Engineer: The target is L-carnitine dehydrogenase from Rhodobacterales: MPYLSDLMTIKPEWIDYNGHLNMAYYGVFFDVGGDPFTEEMGMGQSYLAETGCTTYAAEFKTRYLQEVHADAKLRVSLRLVDVGPKSFHYIQELIHEDGWVAATGEGITLHVDQSGPKVAPFPEAVKARLDAALAEHQKEPVPDWVGKPMGLRK

The starting minibinder is: GELYLTEKEILAILRAIAYGMAEKFKDLKDEDNPSPYLVVTEPIELNGYLYTLSVYIDKETGEFSEKYEKEKLPNN

This is the structural model for those sequences.
Amino acid sequence: MPYLSDLMTIKPEWIDYNGHLNMAYYGVFFDVGGDPFTEEMGMGQSYLAETGCTTYAAEFKTRYLQEVHADAKLRVSLRLVDVGPKSFHYIQELIHEDGWVAATGEGITLHVDQSGPKVAPFPEAVKARLDAALAEHQKEPVPDWVGKPMGLRK
Amino acid sequence: GELYLTEKEILAILRAIAYGMAEKFKDLKDEDNPSPYLVVTEPIELNGYLYTLSVYIDKETGEFSEKYEKEKLPNN
């Protein structure tokens, strides 16, 4: 089963004069809705202070599918596509409370030791959690909209 | 309804994101990727088009350059 966030509401300041979610704020949902997954993998709020490491969004492709009205509630799904020693490839859907998809996301996240800064391997416990999540997420076929050539070098 | 942004507005969004990330990545080292340039690529797909901004960072000088592409996607 992919990760699925709780429902989130739209802030009034994110709405344009037509009553629709401003396109620039779709990405906020992907970020905020994905945070609990990152925490579950062991890279939560205290991770930087404890380890000196963090994650960088190296690439993120957004596919905008439908406008969203101010009264909507939204949730985010997240599914790992691949996990390497220093990075992972994932996809997200921004899902309206009625079940339709407003946008898709596809990204590559790098693990970074900020003392360099340099790209660095995940700690063993984090890598194990990412691998376990990948194994669970790979039980379903990858959607055909997942773009190429995005992906991890192995 | 369709999402409405002009190409200028799309490019402004891509630039804000790509240059923000490029500045963050400016000093980032990756021993498995020895390219003399660091490339940050930000694609957006909207209304059947793919809009891509790539920002190149010269690791020696810190200078940025960019390449913008617009591509019509197949319907399938």

Analyst: All structures and binding effects here are computed rather than measured, so they may be mistaken.

Engineer: What does binder Asn33 to Met do? This loop residue has no lasting contact with the target.

Analyst: Computed binding goes down, and the model cannot place the binder reliably. The contacts don't explain why.

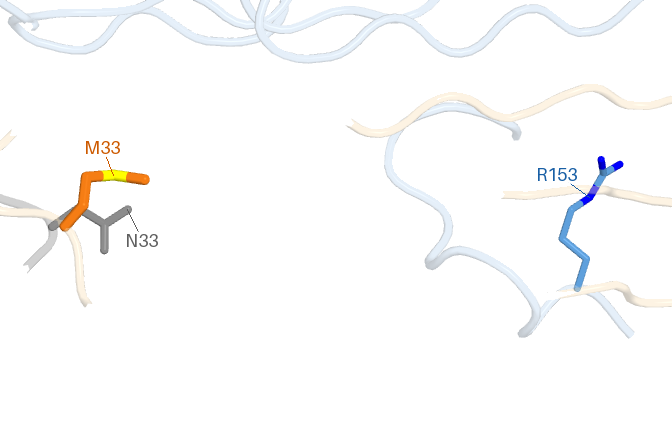
Binder Asn33 to Met, with the old side chain gray, the new one orange and target Arg153 blue. The close-ups each come from a single predicted structure, whose polar contacts are dashed; the text follows the consensus of the predictions, so the two can differ.

Engineer: And Leu50 to Arg, in the binder's second strand, where leucine grazes target Lys61?

Analyst: The variant is less likely to bind, by the model, and its position is uncertain. Arginine's positive charge may be unwelcome beside that lysine.

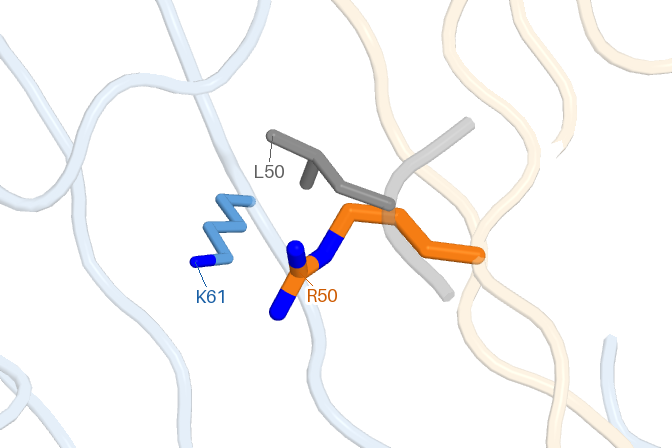
Binder Leu50 to Arg, with target Lys61.

Engineer: Lys24, in the binder's first helix, rests against target Tyr56. What about Lys24 to Tyr?

Analyst: Computed binding drops, and no dependable complex emerges. Lysine's flexible chain may lie along the target's ring in a way a rigid aromatic cannot.

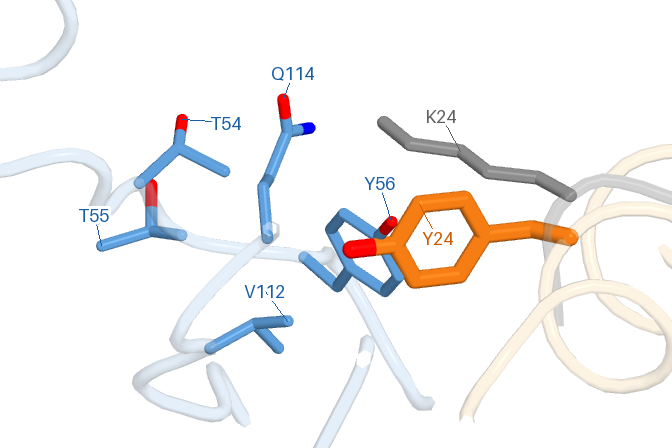
Binder Lys24 to Tyr, overlaid on the template's pose, with target Tyr56 and Val112.

Engineer: Binder loop residue Lys29 makes backbone hydrogen bonds with target Pro117 and Val119 and leans on Lys118. How does Lys29 to Tyr fare?

Analyst: By the model, it is less likely to bind, with no settled placement. Tyrosine has the same backbone groups, so perhaps its ring disturbs the loop's fit.

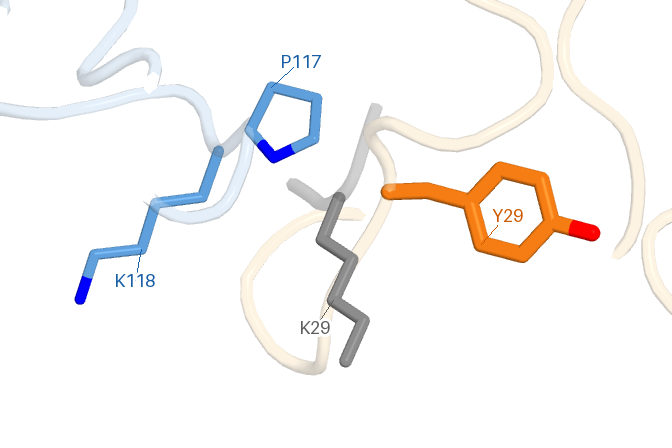
Binder Lys29 to Tyr, overlaid on the template's pose, with target Pro117 and Lys118.

Engineer: Its neighbour Leu28 nestles among target Tyr56, Val112, Pro117, Lys118 and Val119. What about Leu28 to Phe?

Analyst: Computed binding goes down. The bound arrangement becomes unclear, possibly because a site that accommodates branched leucine cannot take a broad, flat ring.

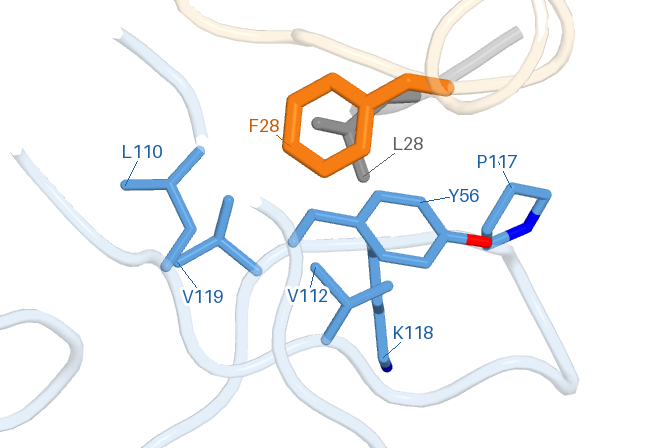
Binder Leu28 to Phe, with target Tyr56, Val112 and Val119.

Engineer: And binder Lys29 to Leu, at the position lying along target Pro117 through Val119?

Analyst: That lowers computed binding and leaves no trustworthy complex. Both hydrophobic replacements fare poorly, suggesting that lysine's flexibility or polarity helps this loop.

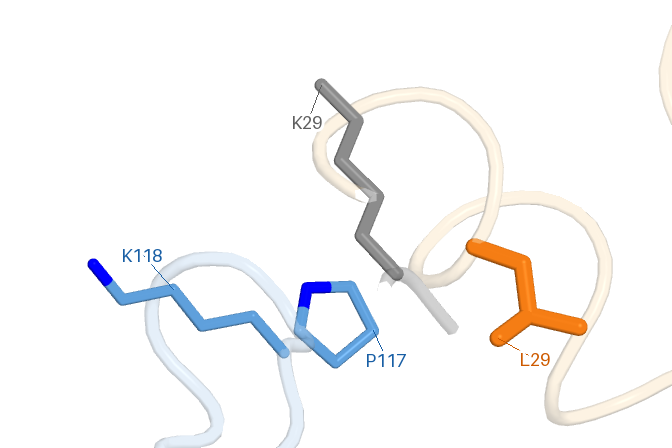
Binder Lys29 to Leu, overlaid on the template's pose, with target Pro117 and Lys118.

Engineer: Glu42, in the binder's first strand, just brushes target Phe60. What does Glu42 to Pro do?

Analyst: The model rates it less likely to bind and cannot position it with confidence. Proline lacks a backbone amide hydrogen and may distort this strand, which pairs with a target strand.

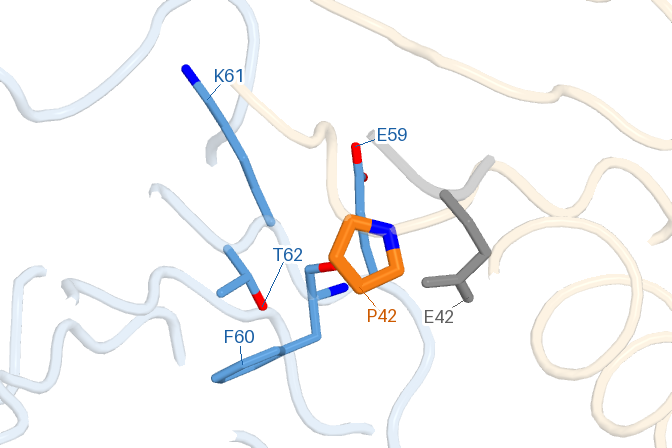
Binder Glu42 to Pro, overlaid on the template's pose, with target Glu59 through Thr62.

Engineer: What about Leu5 to Met, in a binder loop touching target Met23?

Analyst: Computed binding goes up, and this variant becomes the template. Met5 still touches target Met23, so its more flexible, unbranched chain may simply fit that hydrophobic contact better.

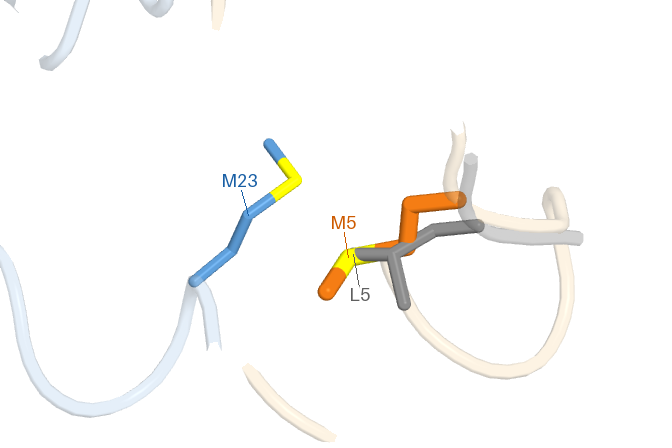
Binder Leu5 to Met, with target Met23.

Engineer: Binder loop residue Asp27 sits against target Pro117. What happens with Asp27 to Gly?

Analyst: Computed binding rises sharply, so Gly27 joins Met5 in the template. Glycine hardly reaches Pro117, but elsewhere binder Thr41 gains a backbone hydrogen bond with target Ala58, and binder Pro43 meets target Glu59. A freer loop may let the strand seat more fully.

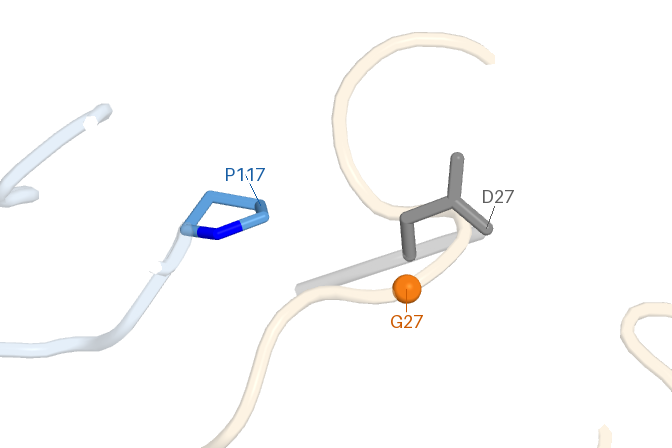
Binder Asp27 to Gly, with target Pro117.

Engineer: How about binder Leu3 to Arg, Leu28 to Pro and Leu50 to Ile together? Loop residue Leu3 touches target Met23 and Tyr64 through Glu67, Leu28 occupies the site around target Val112, and Leu50 skims target Lys61.

Analyst: This variant is far less likely to bind, by the model, and has no reliable placement. Losing leucine's packing at 3 or 28 could be responsible, but no replacement is isolated.

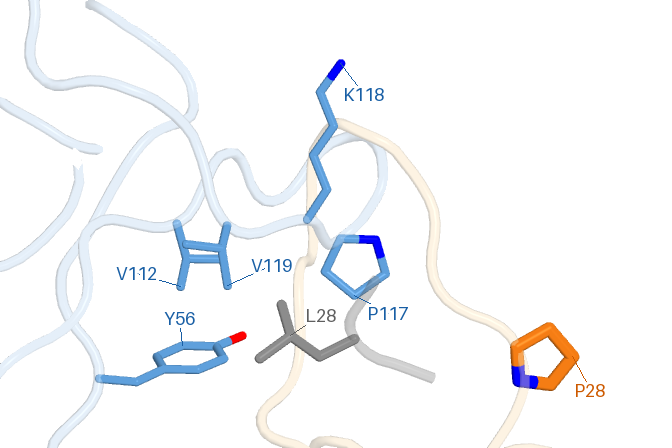
Binder Leu28 to Pro, overlaid on the template's pose, with target Tyr56, Val112 and Val119.

Engineer: And binder Thr41 to Trp, Glu45 to Trp and Leu50 to Trp? Thr41 pairs backbones with target Ala58 and Phe60 and touches Glu59. Glu45 pairs with target Thr62 and Tyr64 and forms salt bridges with Lys61 and Arg63. Leu50 grazes that same lysine.

Analyst: Computed binding falls steeply, leaving the complex undefined. Bulky rings may crowd the paired strands, and tryptophan cannot keep those salt bridges, though the effects can't be separated.

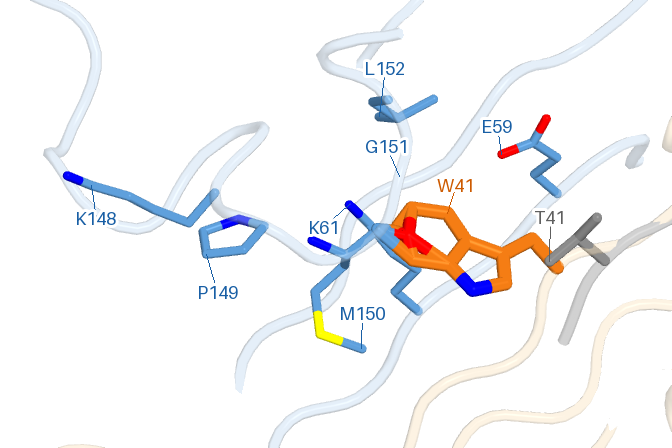
Binder Thr41 to Trp, with target Glu59, Lys61 and Met150.

Engineer: What about binder Lys24 to Phe, at the helix contact with target Tyr56?

Analyst: By the model, binding is much less likely, and no clear arrangement appears. Taken with the tyrosine variant, this suggests that an aromatic ring suits the position poorly.

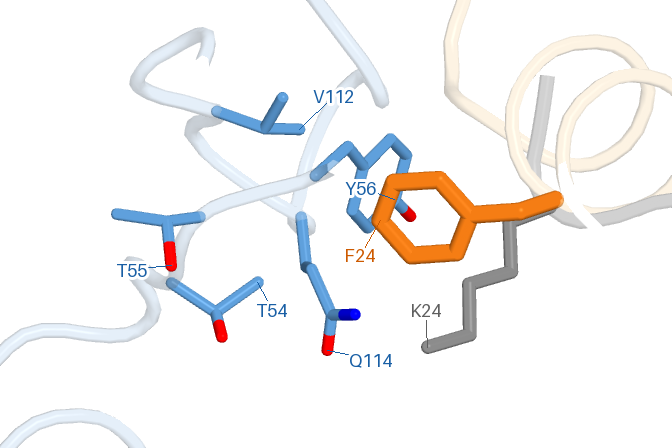
Binder Lys24 to Phe, overlaid on the template's pose, with target Tyr56 and Val112.

Engineer: Suppose the binder takes Leu3 to Arg, Lys24 to His and Ile44 to Leu. Leu3 and strand residue Ile44 both touch target Tyr64, while Lys24 meets target Tyr56.

Analyst: Computed binding goes far down, and the binder's position is unresolved. Both variants carrying Arg3 fare badly, as do all with a ring at 24, but the cause here remains open.

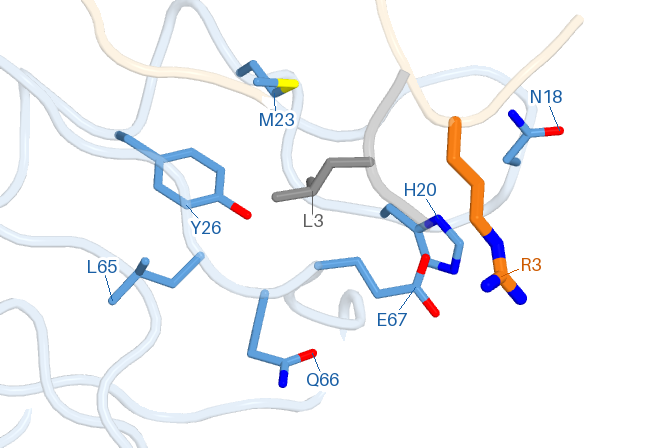
Binder Leu3 to Arg, overlaid on the template's pose, with target Met23 and Leu65 through Glu67.

Engineer: And binder Ile44 to Trp alone, against target Tyr64?

Analyst: There is a large drop in computed binding. Trp44 keeps target Tyr64 and also reaches Met23, while target Glu59 loses its contact with binder Pro43 and gains one with binder Met21. These contacts don't explain the drop, although the bulky ring might strain the fit.

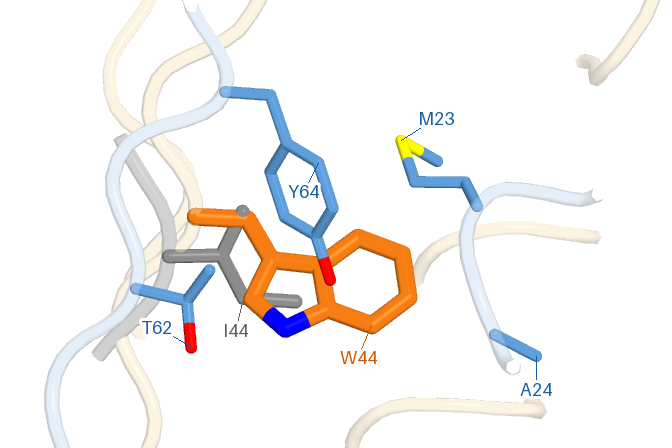
Binder Ile44 to Trp, with target Met23 and Tyr64.

Engineer: What about binder Phe25 to Ile, Thr41 to Arg and Pro43 to Ser? Helix residue Phe25 covers target Tyr56, Ala57, Ala58 and Leu110. Thr41 pairs with target Ala58 and Phe60, while Pro43 touches target Glu59 and Lys61 and bonds to Thr62's backbone.

Analyst: The variant is more likely to bind, by the model, and all three replacements enter the template. Arg41 keeps its backbone bonds and adds a salt bridge with target Glu59. Ser43 leaves Glu59 but adds a backbone bond with target Phe60, plausibly through the amide hydrogen proline lacks. Ile25 retains only target Tyr56, which binder Leu28 no longer touches. Binder Met5, Met21 and Glu42 gain packing against target Tyr64, Glu59 and Phe60, respectively. Better strand pairing and charge matching may outweigh the lost contacts, but no single replacement can be credited.

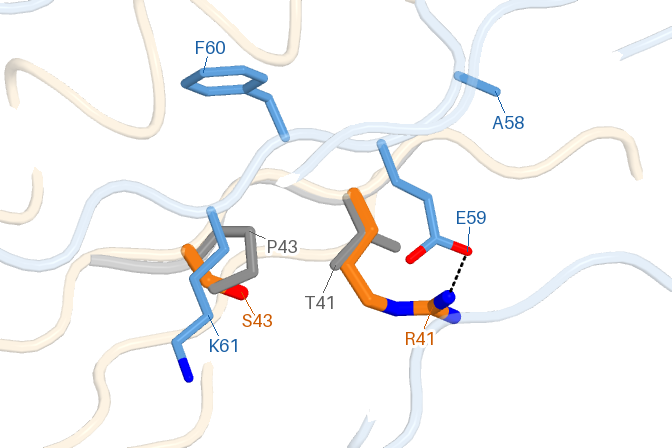
Binder Pro43 to Ser and Thr41 to Arg, with target Ala58 through Lys61.

Engineer: Binder Ser43 now pairs with target Phe60 and Thr62 and touches Lys61. What does Ser43 to Gln do?

Analyst: Computed binding holds about level, so the template keeps serine. Gln43 preserves those contacts and reaches target Met150, while binder Asp30 loses a salt bridge with target Arg153. The backbone probably matters more here than side-chain length.

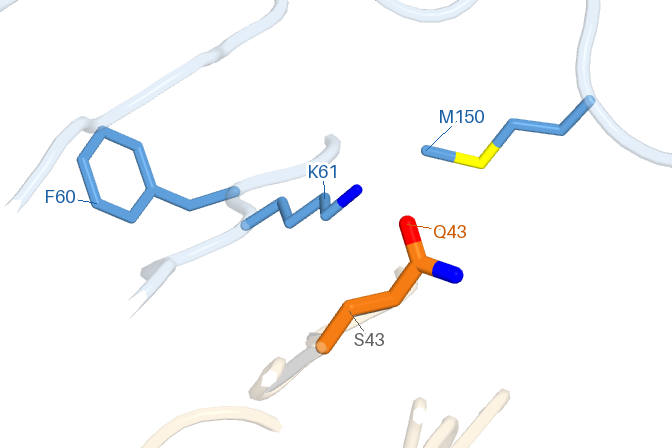
Binder Ser43 to Gln, with target Phe60, Lys61 and Met150.

Engineer: And Glu2 to Asp, where the binder's loop lightly brushes target Glu67?

Analyst: By the model, it is about as likely to bind, and the template stands. Asp2 stays marginal, and binder Lys29 loses a hydrogen bond to target Gly116's backbone at no evident cost.

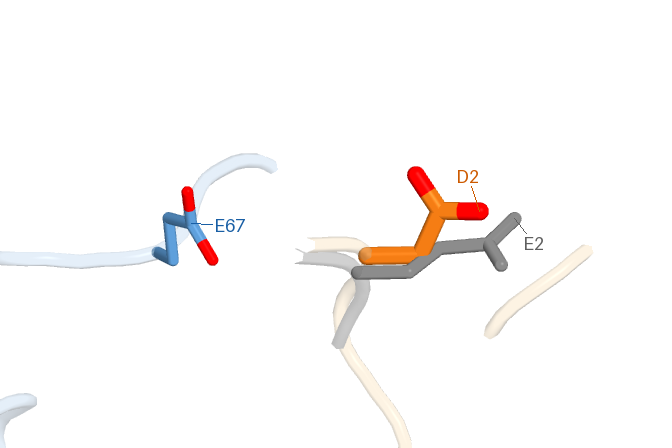
Binder Glu2 to Asp, with target Glu67.

Engineer: What about binder Glu2 to Gly, removing the side chain near target Glu67?

Analyst: Computed binding is essentially unchanged, so Glu2 stays. Glycine also scarcely meets Glu67, suggesting this position contributes little.

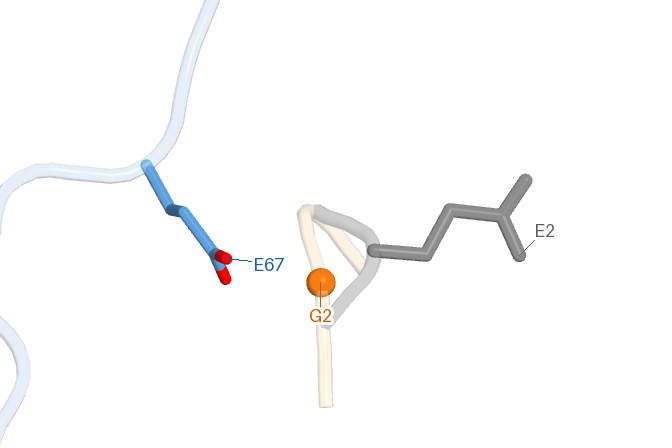
Binder Glu2 to Gly, with target Glu67.

Engineer: Which design comes out best?

Analyst: The one carrying Leu5 to Met, Phe25 to Ile, Asp27 to Gly, Thr41 to Arg and Pro43 to Ser. Its computed binding is far above the start's, and its interface is confidently predicted: GELYMTEKEILAILRAIAYGMAEKIKGLKDEDNPSPYLVVRESIELNGYLYTLSVYIDKETGEFSEKYEKEKLPNN

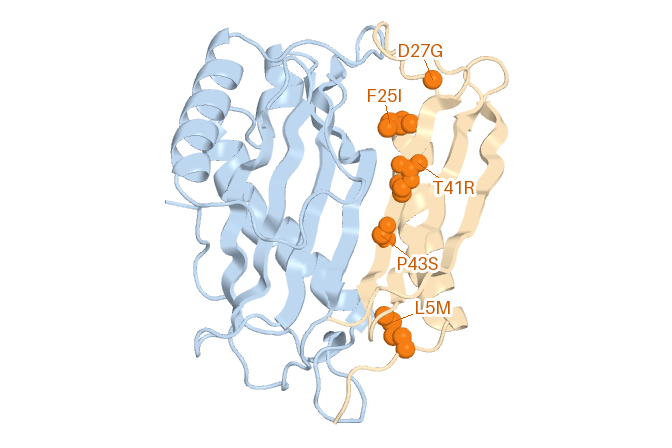
The final complex, with the target pale blue, the binder pale orange and side chains differing from the start as orange spheres.

Engineer: What does this target want from a binder?

Analyst: The predictions favor a binder strand, residues 41 to 45, pairing backbones with target Ala58 through Tyr64. Binder Arg41 and Glu45 complement the charges of target Glu59 and Lys61, with serine or glutamine at 43. Hydrophobic binder residues Leu3, Met5, Ile44 and Leu46 cover the patch formed by target Met23 and Tyr64.

They also favor binder Lys24 against target Tyr56, and a loop with Gly27, Leu28 and Lys29 along target Pro117 through Val119, followed by acidic Asp30 and Asp32 facing target Arg153 and Lys86.

In the binder, they disfavor aromatics at 24, 28 and 29, leucine at 29, methionine at 33, proline at 42, tryptophan at 44 and arginine at 50.